A phenylalanine on a strand, flanked by other aromatic residues, marks this site on a nuclear transport factor 2 family protein from a Rhodothermaceae bacterium. All structures and binding outcomes here come from prediction, not experiment.

The target: MYRAFPFLLILLYAPATFAQEANPEDVSSPDVIVQTLYDIISTPAGEAPDWDRWRTLFIPEARLIAISSNESGRNSYFTWTYEEYISQVGPYFLENPFYEVEVSHTSERFGNLVHRFSTYESYRALGLEPFSRGINSIQLLRMDNRWWIVTIFWQSESDSLPLPKKYLPGE

The starting minibinder: MKDFTIPTKFYEIIKKDEKPPEDDIEPIKFLGYPVLMIKKGMEKIELPNGDYLYIYDVELKPIEE

Predicted complex (target, then binder):
């Protein structure tokens, strides 16, 4: 009766998972990696973003941080790893059409460091008015002959916080 | 509008001489969308200056039209 062997418990969860290598065409420059980021999350309802492609963009320690917009004046935010964004927010993108584009940016570069202040507009469908606009503050790292996302930190425009003209597309 | 539920964490600094909001449900904007934030759980961390970082387990759901 005691011959039941729990051999099954030792190795059943241990398949090694290899991270997908980035497509070099996705990560070749600051402009390209940011365009790839926006392309991945721009999907119609019923279609999940390519989360495997998403994973290739980030350093392991990367953070995504959203400043909460509310009327109370309280200081608040959401924060995720890139994996937490998939698991927690990903179902929203599957269920809802979402398209986001960069309409302008300002950038600074020093060696392998880029800071990008990326003005975004978000749409429910192509050809509609944007339902949201704001700034993605994006920190990029050049390492191993490619670019990596270190941080995406953003706040949406609101009635009490309009985008300054310097962050809007040229006149 | 599709049904969705986003389980996530919401972070808020509350001054040492204030109380956190008591309501379990709060309307907020998330990814440009009006949602109800439903607080399910809470923990807090004391900051060096005596203020608190409140960390809520939340669900975000669409506001019914």
């Amino acid at each position: 009766m005691y011959r039941a062997f729990p051999f099954l418990l030792i190795l059943l969860y241990a398949p090694a998972t290899f991270a997908q290598e980035a497509n070099p065409e996705d990560v070749s420059s600051p402009d390209v990696i940011v365009q790839t980021l926006y392309d991945i999350i721009s999907t119609p309802a019923g279609e999940a973003p390519d989360w495997d492609r998403w994973r290739t963009l980030f350093i392991p320690e990367a953070r995504l941080i959203a400043i909460s917009s509310n009327e109370s004046g309280r200081n608040s935010y959401f924060t995720w790893t890139y994996e937490e964004y998939i698991s927690q927010v990903g179902p929203y993108f599957l269920e809802n059409p979402f398209y986001e584009v960069e309409v302008s940016h300002t950038s600074e570069r020093f060696g392998n460091l880029v800071h990008r202040f990326s003005t975004y507009e978000s749409y429910r469908a192509l050809g509609l008015e944007p339902f949201s606009r704001g700034i993605n503050s994006i920190q990029l790292l050049r390492m191993d002959n490619r670019w990596w996302i270190v941080t995406i930190f953003w706040q949406s425009e609101s009635d009490s916080l309009p985008l300054p003209k310097k962050y809007l597309p040229g006149e | 509008m599709k049904d969705f539920t986003i389980p996530t964490k919401f972070y808020e600094i509350i001054k040492k001489d204030e109380k956190p909001p008591e309501d379990d449900i709060e309307p907020i904007k998330f990814l440009g969308y009006p949602v109800l934030m439903i607080k399910k759980g809470m923990e807090k961390i004391e900051l060096p200056n005596g203020d608190y970082l409140y960390i809520y387990d939340v669900e975000l759901k669409p506001i019914e039209e």

That phenylalanine is F78. Residues numbered above 65 belong to the target, and all others named here to the binder. The binder's first strand pairs with the target's backbone at N75 and Y77, while its loops meet a target helix around Y92. Each mutant is made from the running best and compared with it.

Is T8M/L31M predicted to bind more strongly? On the first strand, T8 touches F78 and hydrogen-bonds to W80 and Q88, while loop residue L31 rests on Y92 and F93. No, it is predicted to be far weaker. M31 adds V89 and F98, but M8 only packs on F78 and W80, so the lost hydrogen bonds may be the cost.

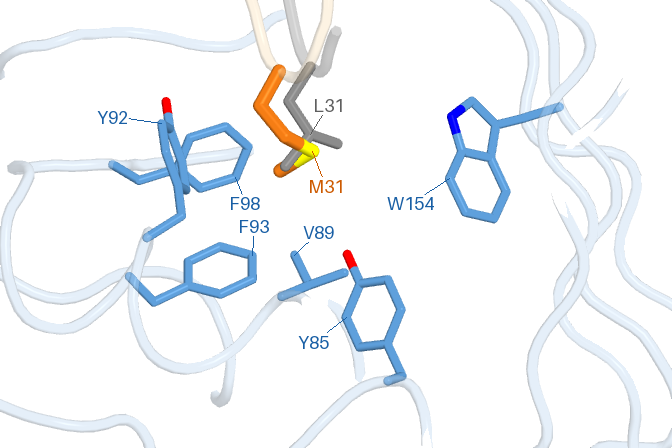
L31M near target V89, Y92, F93 and F98, with the old side chain gray, the new one orange and target residues blue. Here and below, any dashes link polar atoms that lie close in one sampled model; some don't hold up in repeat predictions, and the text doesn't count them.

Would I6V/K29R disrupt binding? First-strand I6 leans on V89 and Y92, and second-strand K29 has no lasting contact. No, predicted binding looks undisturbed. The shorter V6 keeps only V89 and R29 stays free, so this contact with Y92 seems dispensable.

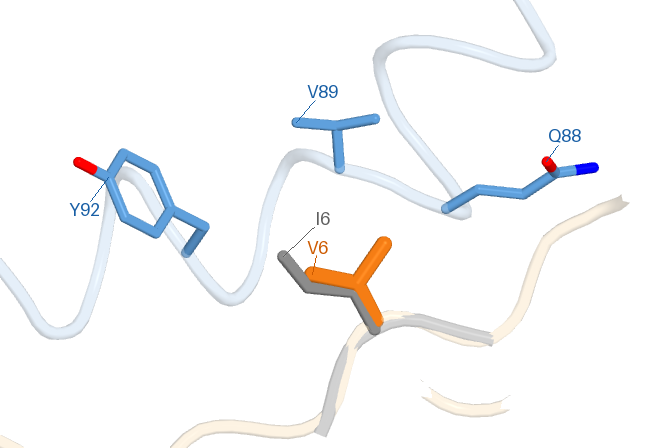
I6V near target Q88, V89 and Y92.

Does E26Q/Y33I do anything to binding? Second-strand E26 forms a salt bridge with R74, and third-strand Y33 lies against R124. Yes, it strengthens predicted binding and becomes the running best. I33 meets Y92 and F131, plausibly a good setting for a hydrophobic side chain. Q26 lets go of R74, which trades its bridge to binder E12 for one to E18. Neither mutation can be credited alone.

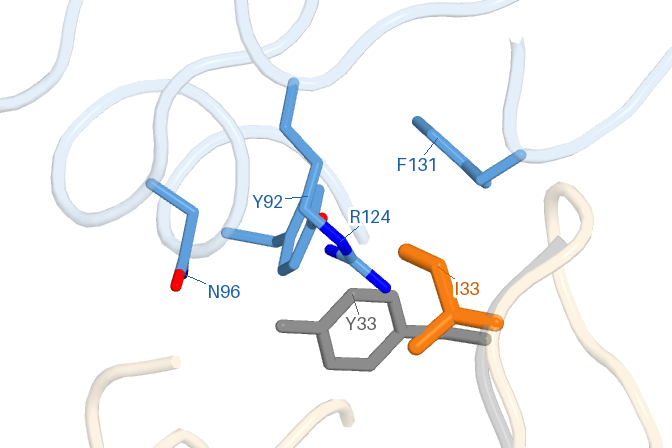
Y33I near target Y92, R124 and F131.

How would binding shift with Y11L/G32L? First-strand Y11 pairs its backbone with Y77 and packs against Y77 and T79, while loop residue G32 grazes F131, S132 and S156. It would likely weaken greatly, and no reliable complex is predicted. Losing the ring or crowding the loop could each be responsible.

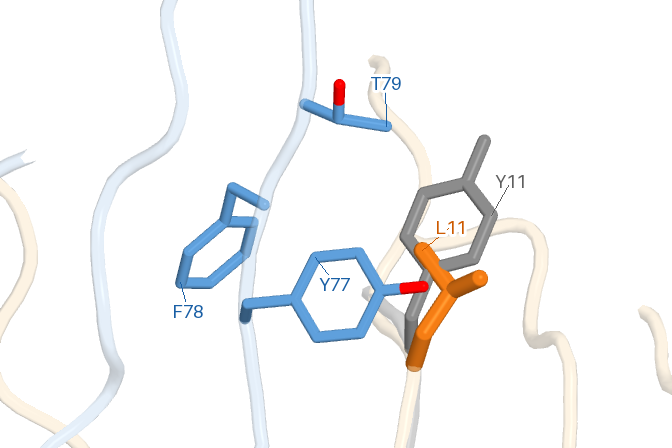
Y11L near target Y77, F78 and T79.

Is F10K/E12I expected to be a stronger binder? On the first strand, F10 covers S76 and F78, and E12 hydrogen-bonds to S76. Yes, it is predicted stronger and becomes the running best. K10 keeps both contacts and hydrogen-bonds to S76, while I12 packs against R74 and S76. Lysine may suit this spot by offering both a carbon chain and a polar tip.

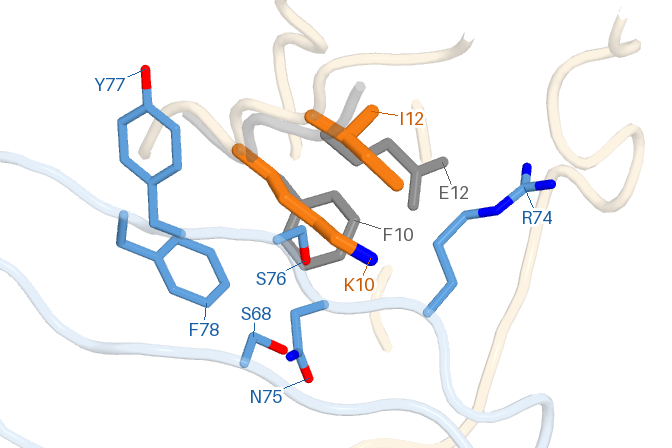
F10K/E12I near target R74, S76 and F78.

Would K10F/K40L disrupt binding? K10 touches S76 and F78, and third-strand K40 has no stable partner on the target. Yes, predicted binding suffers. F10 retains the packing without the hydrogen bond to S76. Since L40 also stays clear of the target, this points toward a benefit from K10, without isolating it.

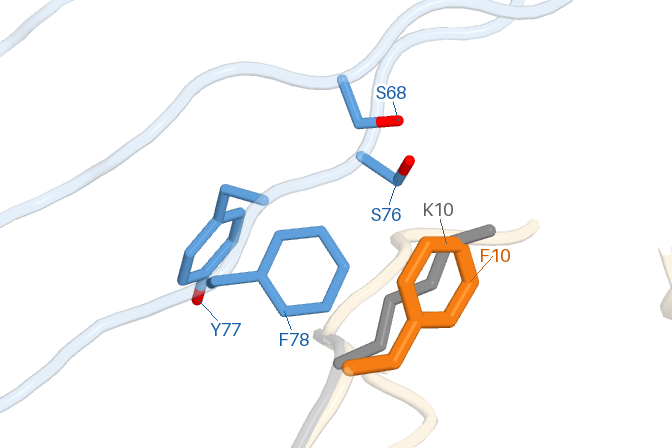
K10F near target S76 and F78.

Does P7S/I12D affect binding at all? First-strand P7 only brushes Q88, and I12 rests on R74 and S76. Not really, it is predicted neutral. S7 remains peripheral, while D12 keeps S76 and forms a salt bridge with R74, perhaps replacing packing with an equally useful charge pair.

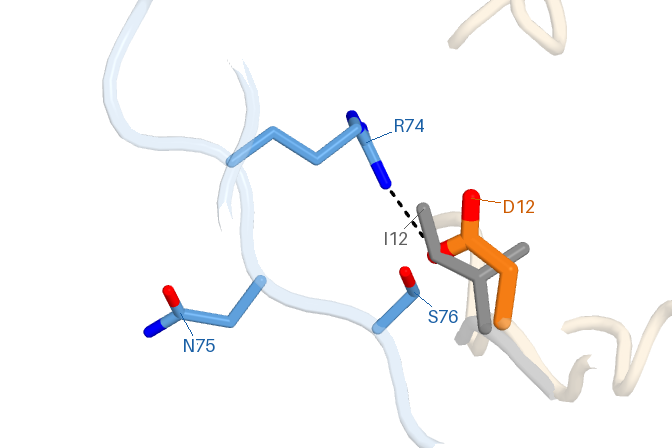
I12D near target R74 and S76.

How would binding respond to Y11E/K19R? Y11 lies on Y77 and T79, and loop residue K19 skims R74. It would likely weaken sharply. R19 is just as marginal. E11 preserves the backbone pairing and hydrogen-bonds to Y77, but loses T79, suggesting that polar contacts cannot replace the ring's broad surface.

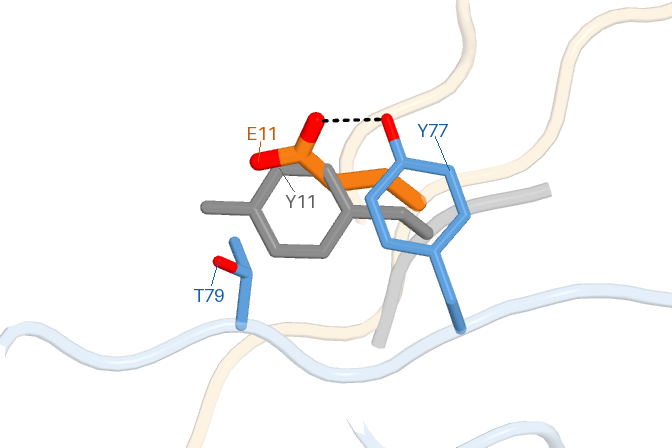
Y11E near target Y77 and T79.

Is K2P/I12A predicted to bind more strongly? Loop residue K2 makes a salt bridge with E95, and I12 touches R74 and S76. No, it is a weaker binder in the model. P2 gives up E95, A12 reaches only S76, and binder I33 slips off F131. Any of these losses could matter.

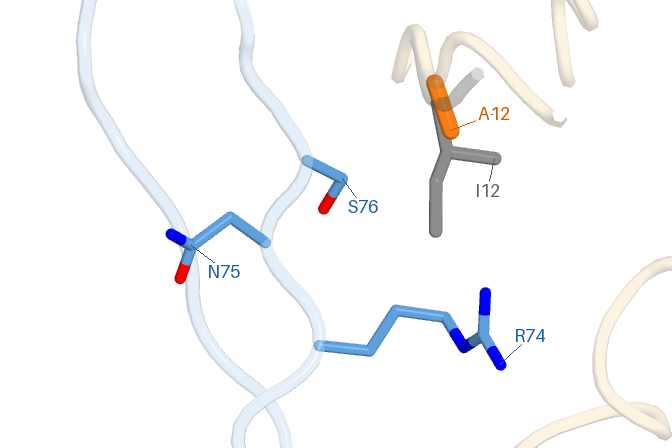
I12A near target R74 and S76.

Would P21S/L31F disrupt binding? Loop residue P21 hardly reaches R74, and L31 sits against Y92. No, predicted binding holds steady. S21 changes little, while F31 spreads across Y85, V89, Y92, F93 and F98. Binder I6 loses Y92 and I33 loses F131, which may offset the extra packing.

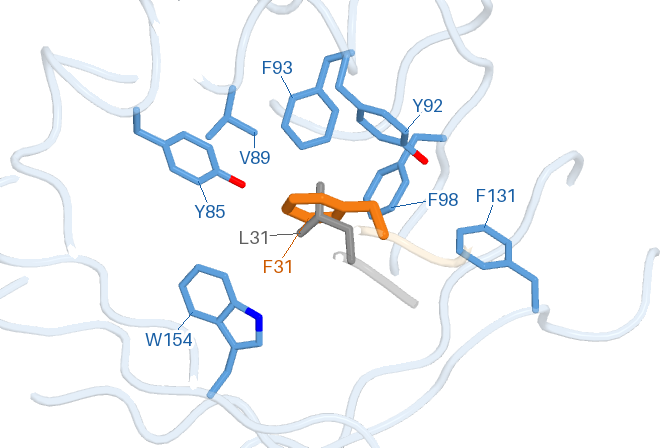
L31F near target Y85, V89, Y92, F93 and F98.

Does Y11G/L53M do anything to binding? Y11 covers Y77 and T79, and fourth-strand L53 lightly touches Y77. Yes, it greatly weakens predicted binding, leaving no trustworthy pose. Glycine removes the side chain and tends to destabilize strands, making it the likelier cause.

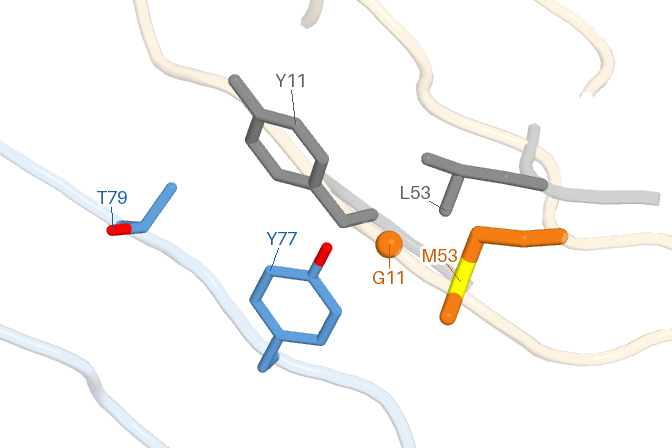
Y11G/L53M near target Y77 and T79.

How would binding shift with P7R/I33D? P7 grazes Q88, and I33 contacts Y92 and F131. It would probably strengthen, and this mutant becomes the running best. R7 still only grazes Q88, whereas D33 hydrogen-bonds to Y92 and forms a salt bridge with R124. An acid plausibly suits these polar groups, though R7 may contribute.

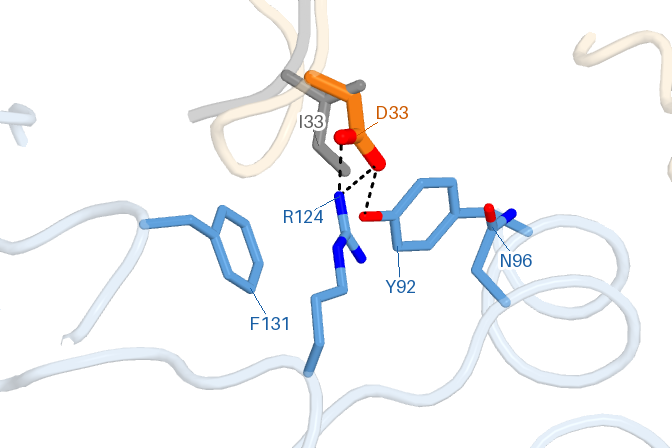
I33D near target Y92, R124 and F131.

Is K9R/F30N expected to bind more strongly? First-strand K9 skirts Y77, F78 and Q88, while second-strand F30 nestles against F78, W80 and V89. No, it is predicted far weaker. R9 remains marginal, and N30 leaves all three partners, just brushing Y92. A small polar side chain seems unable to hold this hydrophobic patch.

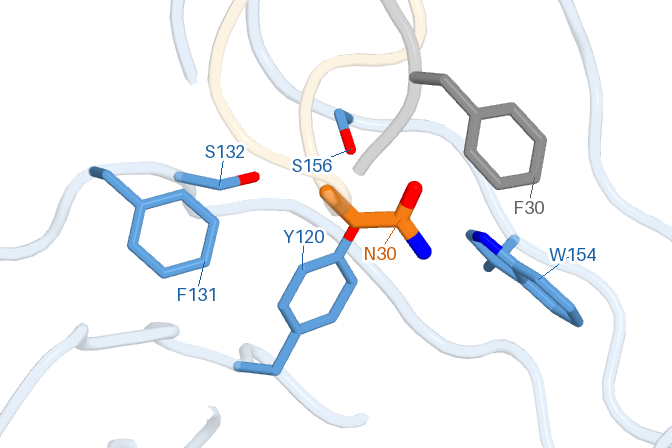
F30N near target F131, S132 and W154, with the old binder laid onto the new pose.

Would T8D/I14L disrupt binding? T8 touches F78 and hydrogen-bonds to W80 and Q88, and first-strand I14 rests on R74. Yes, predicted binding is severely disrupted, with no dependable pose. A charge pressed against aromatic rings may be costly, although L14 cannot be excluded.

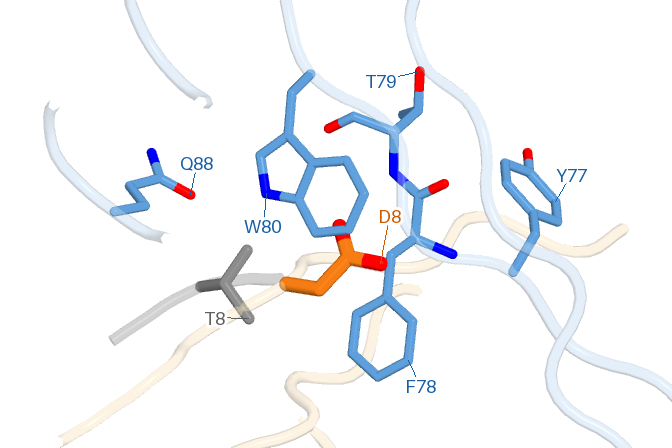
T8D near target F78, W80 and Q88, with the mutant laid onto the earlier design's pose.

Does F30Y/L31V affect binding? F30 contacts F78, W80 and V89, and L31 contacts Y92 and F93. Yes, it weakens predicted binding greatly. Y30 loses V89, while V31 keeps its partners and adds F98 and a backbone hydrogen bond to Y92. The patch may have no place for tyrosine's hydroxyl, but the contacts hardly explain so large a drop.

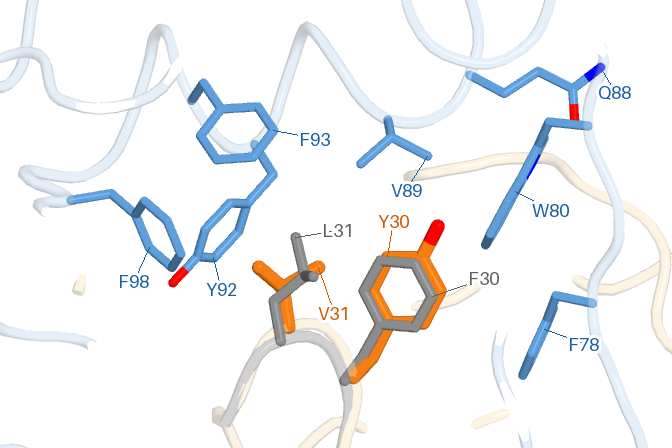
F30Y/L31V near target F78, W80, V89 and Y92.

How would binding respond to R7E/T8V? R7 skims Q88, and T8 hydrogen-bonds to W80 and Q88. It would likely weaken. E7 stays peripheral, and V8 packs on F78 and W80 without those bonds, while binder K10 loses its bond to S76. Valine mimics threonine's shape, so the hydroxyl appears to matter.

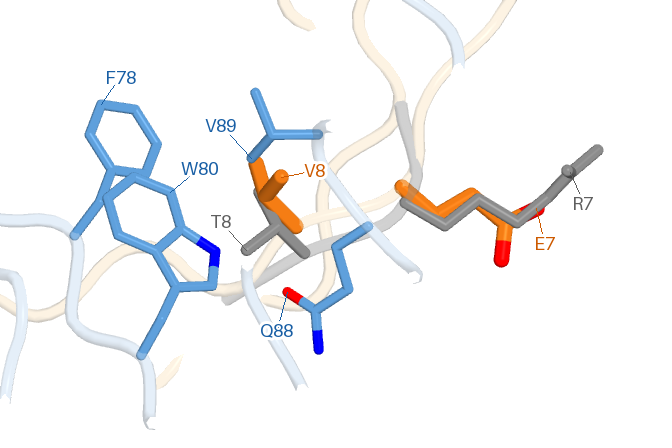
R7E/T8V near target F78, W80 and Q88.

Is I12R/F30V predicted to be a stronger binder? I12 meets R74 and S76, and F30 meets F78, W80 and V89. No, it is far weaker in the model. R12 puts a positive charge beside R74, and V30 leaves the aromatic patch. Repulsion and lost packing are both plausible causes.

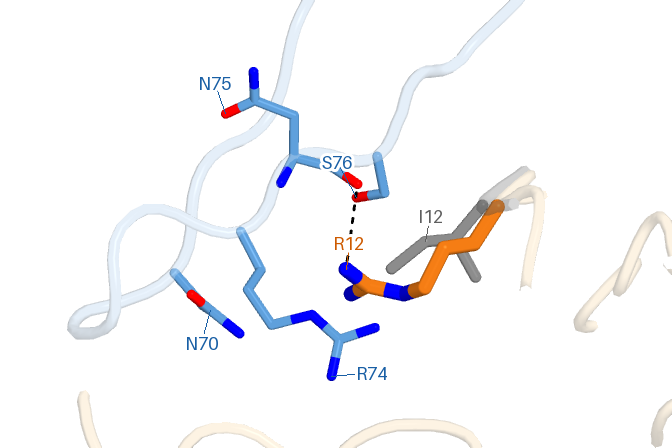
I12R near target R74 and S76.

Would T8A/L31M disrupt binding? T8 bonds to W80 and Q88, and L31 leans on Y92 and F93. Yes, predicted binding falls steeply. M31 adds F98 and binder R7 gains backbone hydrogen bonds, but A8 offers only packing. The missing hydroxyl is again suspect, though M31 is never tested alone.

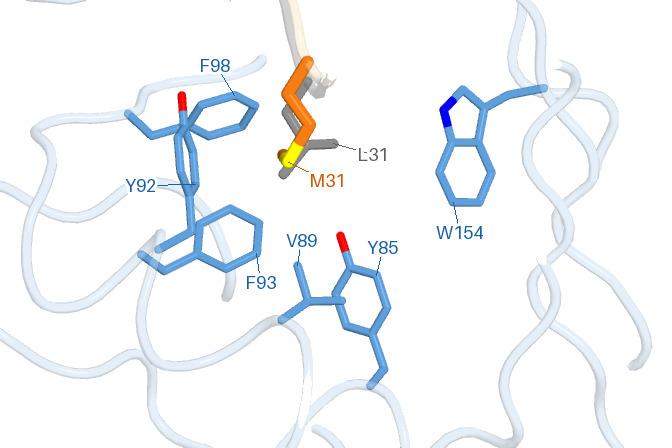
L31M near target Y92, F93 and F98.

Does I12E/D33L do anything to binding? I12 touches R74 and S76, and D33 engages Y92 and R124. Not really, it is predicted neutral. E12 keeps only S76 and L33 only Y92. Binder L31 gains W154 and a backbone hydrogen bond to Y92, which may compensate.

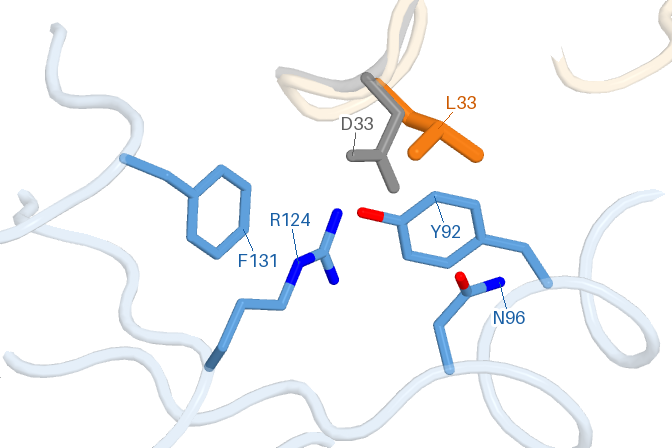
D33L near target Y92 and R124.

The overall best is the P7R/I33D mutant, which carries P7R/F10K/E12I/E26Q/Y33D relative to the start and is predicted to bind far more strongly.

Its sequence: MKDFTIRTKKYIIIKKDEKPPEDDIQPIKFLGDPVLMIKKGMEKIELPNGDYLYIYDVELKPIEE

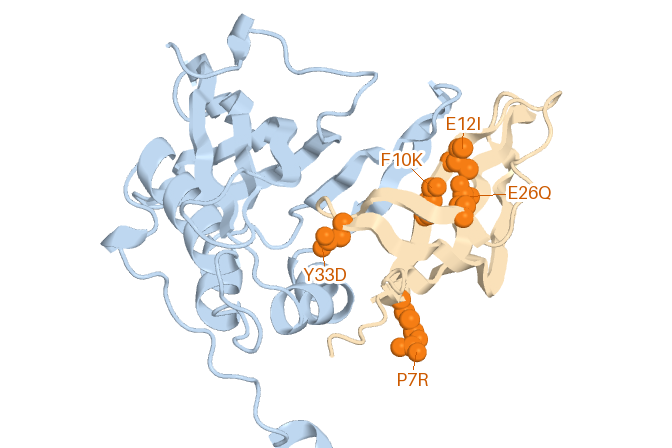
The whole final complex, with the target pale blue, the binder pale orange and side chains that differ from the start as orange spheres.

The predictions favor a binder strand paired with the target's backbone at Y77, supported by three residues. T8 supplies a small hydroxyl-bearing side chain for W80 and Q88, Y11 lays a ring over Y77 and T79, and F30 fills the patch formed by F78, W80 and V89. Every mutant replacing one of these fares worse, although each also carries a second mutation.

Around that core, the predictions favor lysine at binder position 10 to reach both S76 and F78, and leucine or phenylalanine at 31 against the helix. Position 12 accepts isoleucine or an acid, and position 33 accepts aspartate, which pairs with R124, or leucine. Keeping K2 near E95 also looks prudent. Avoid positive charge at 12 beside R74, small or polar replacements for F30, and added packing that costs the hydrogen bonds of T8.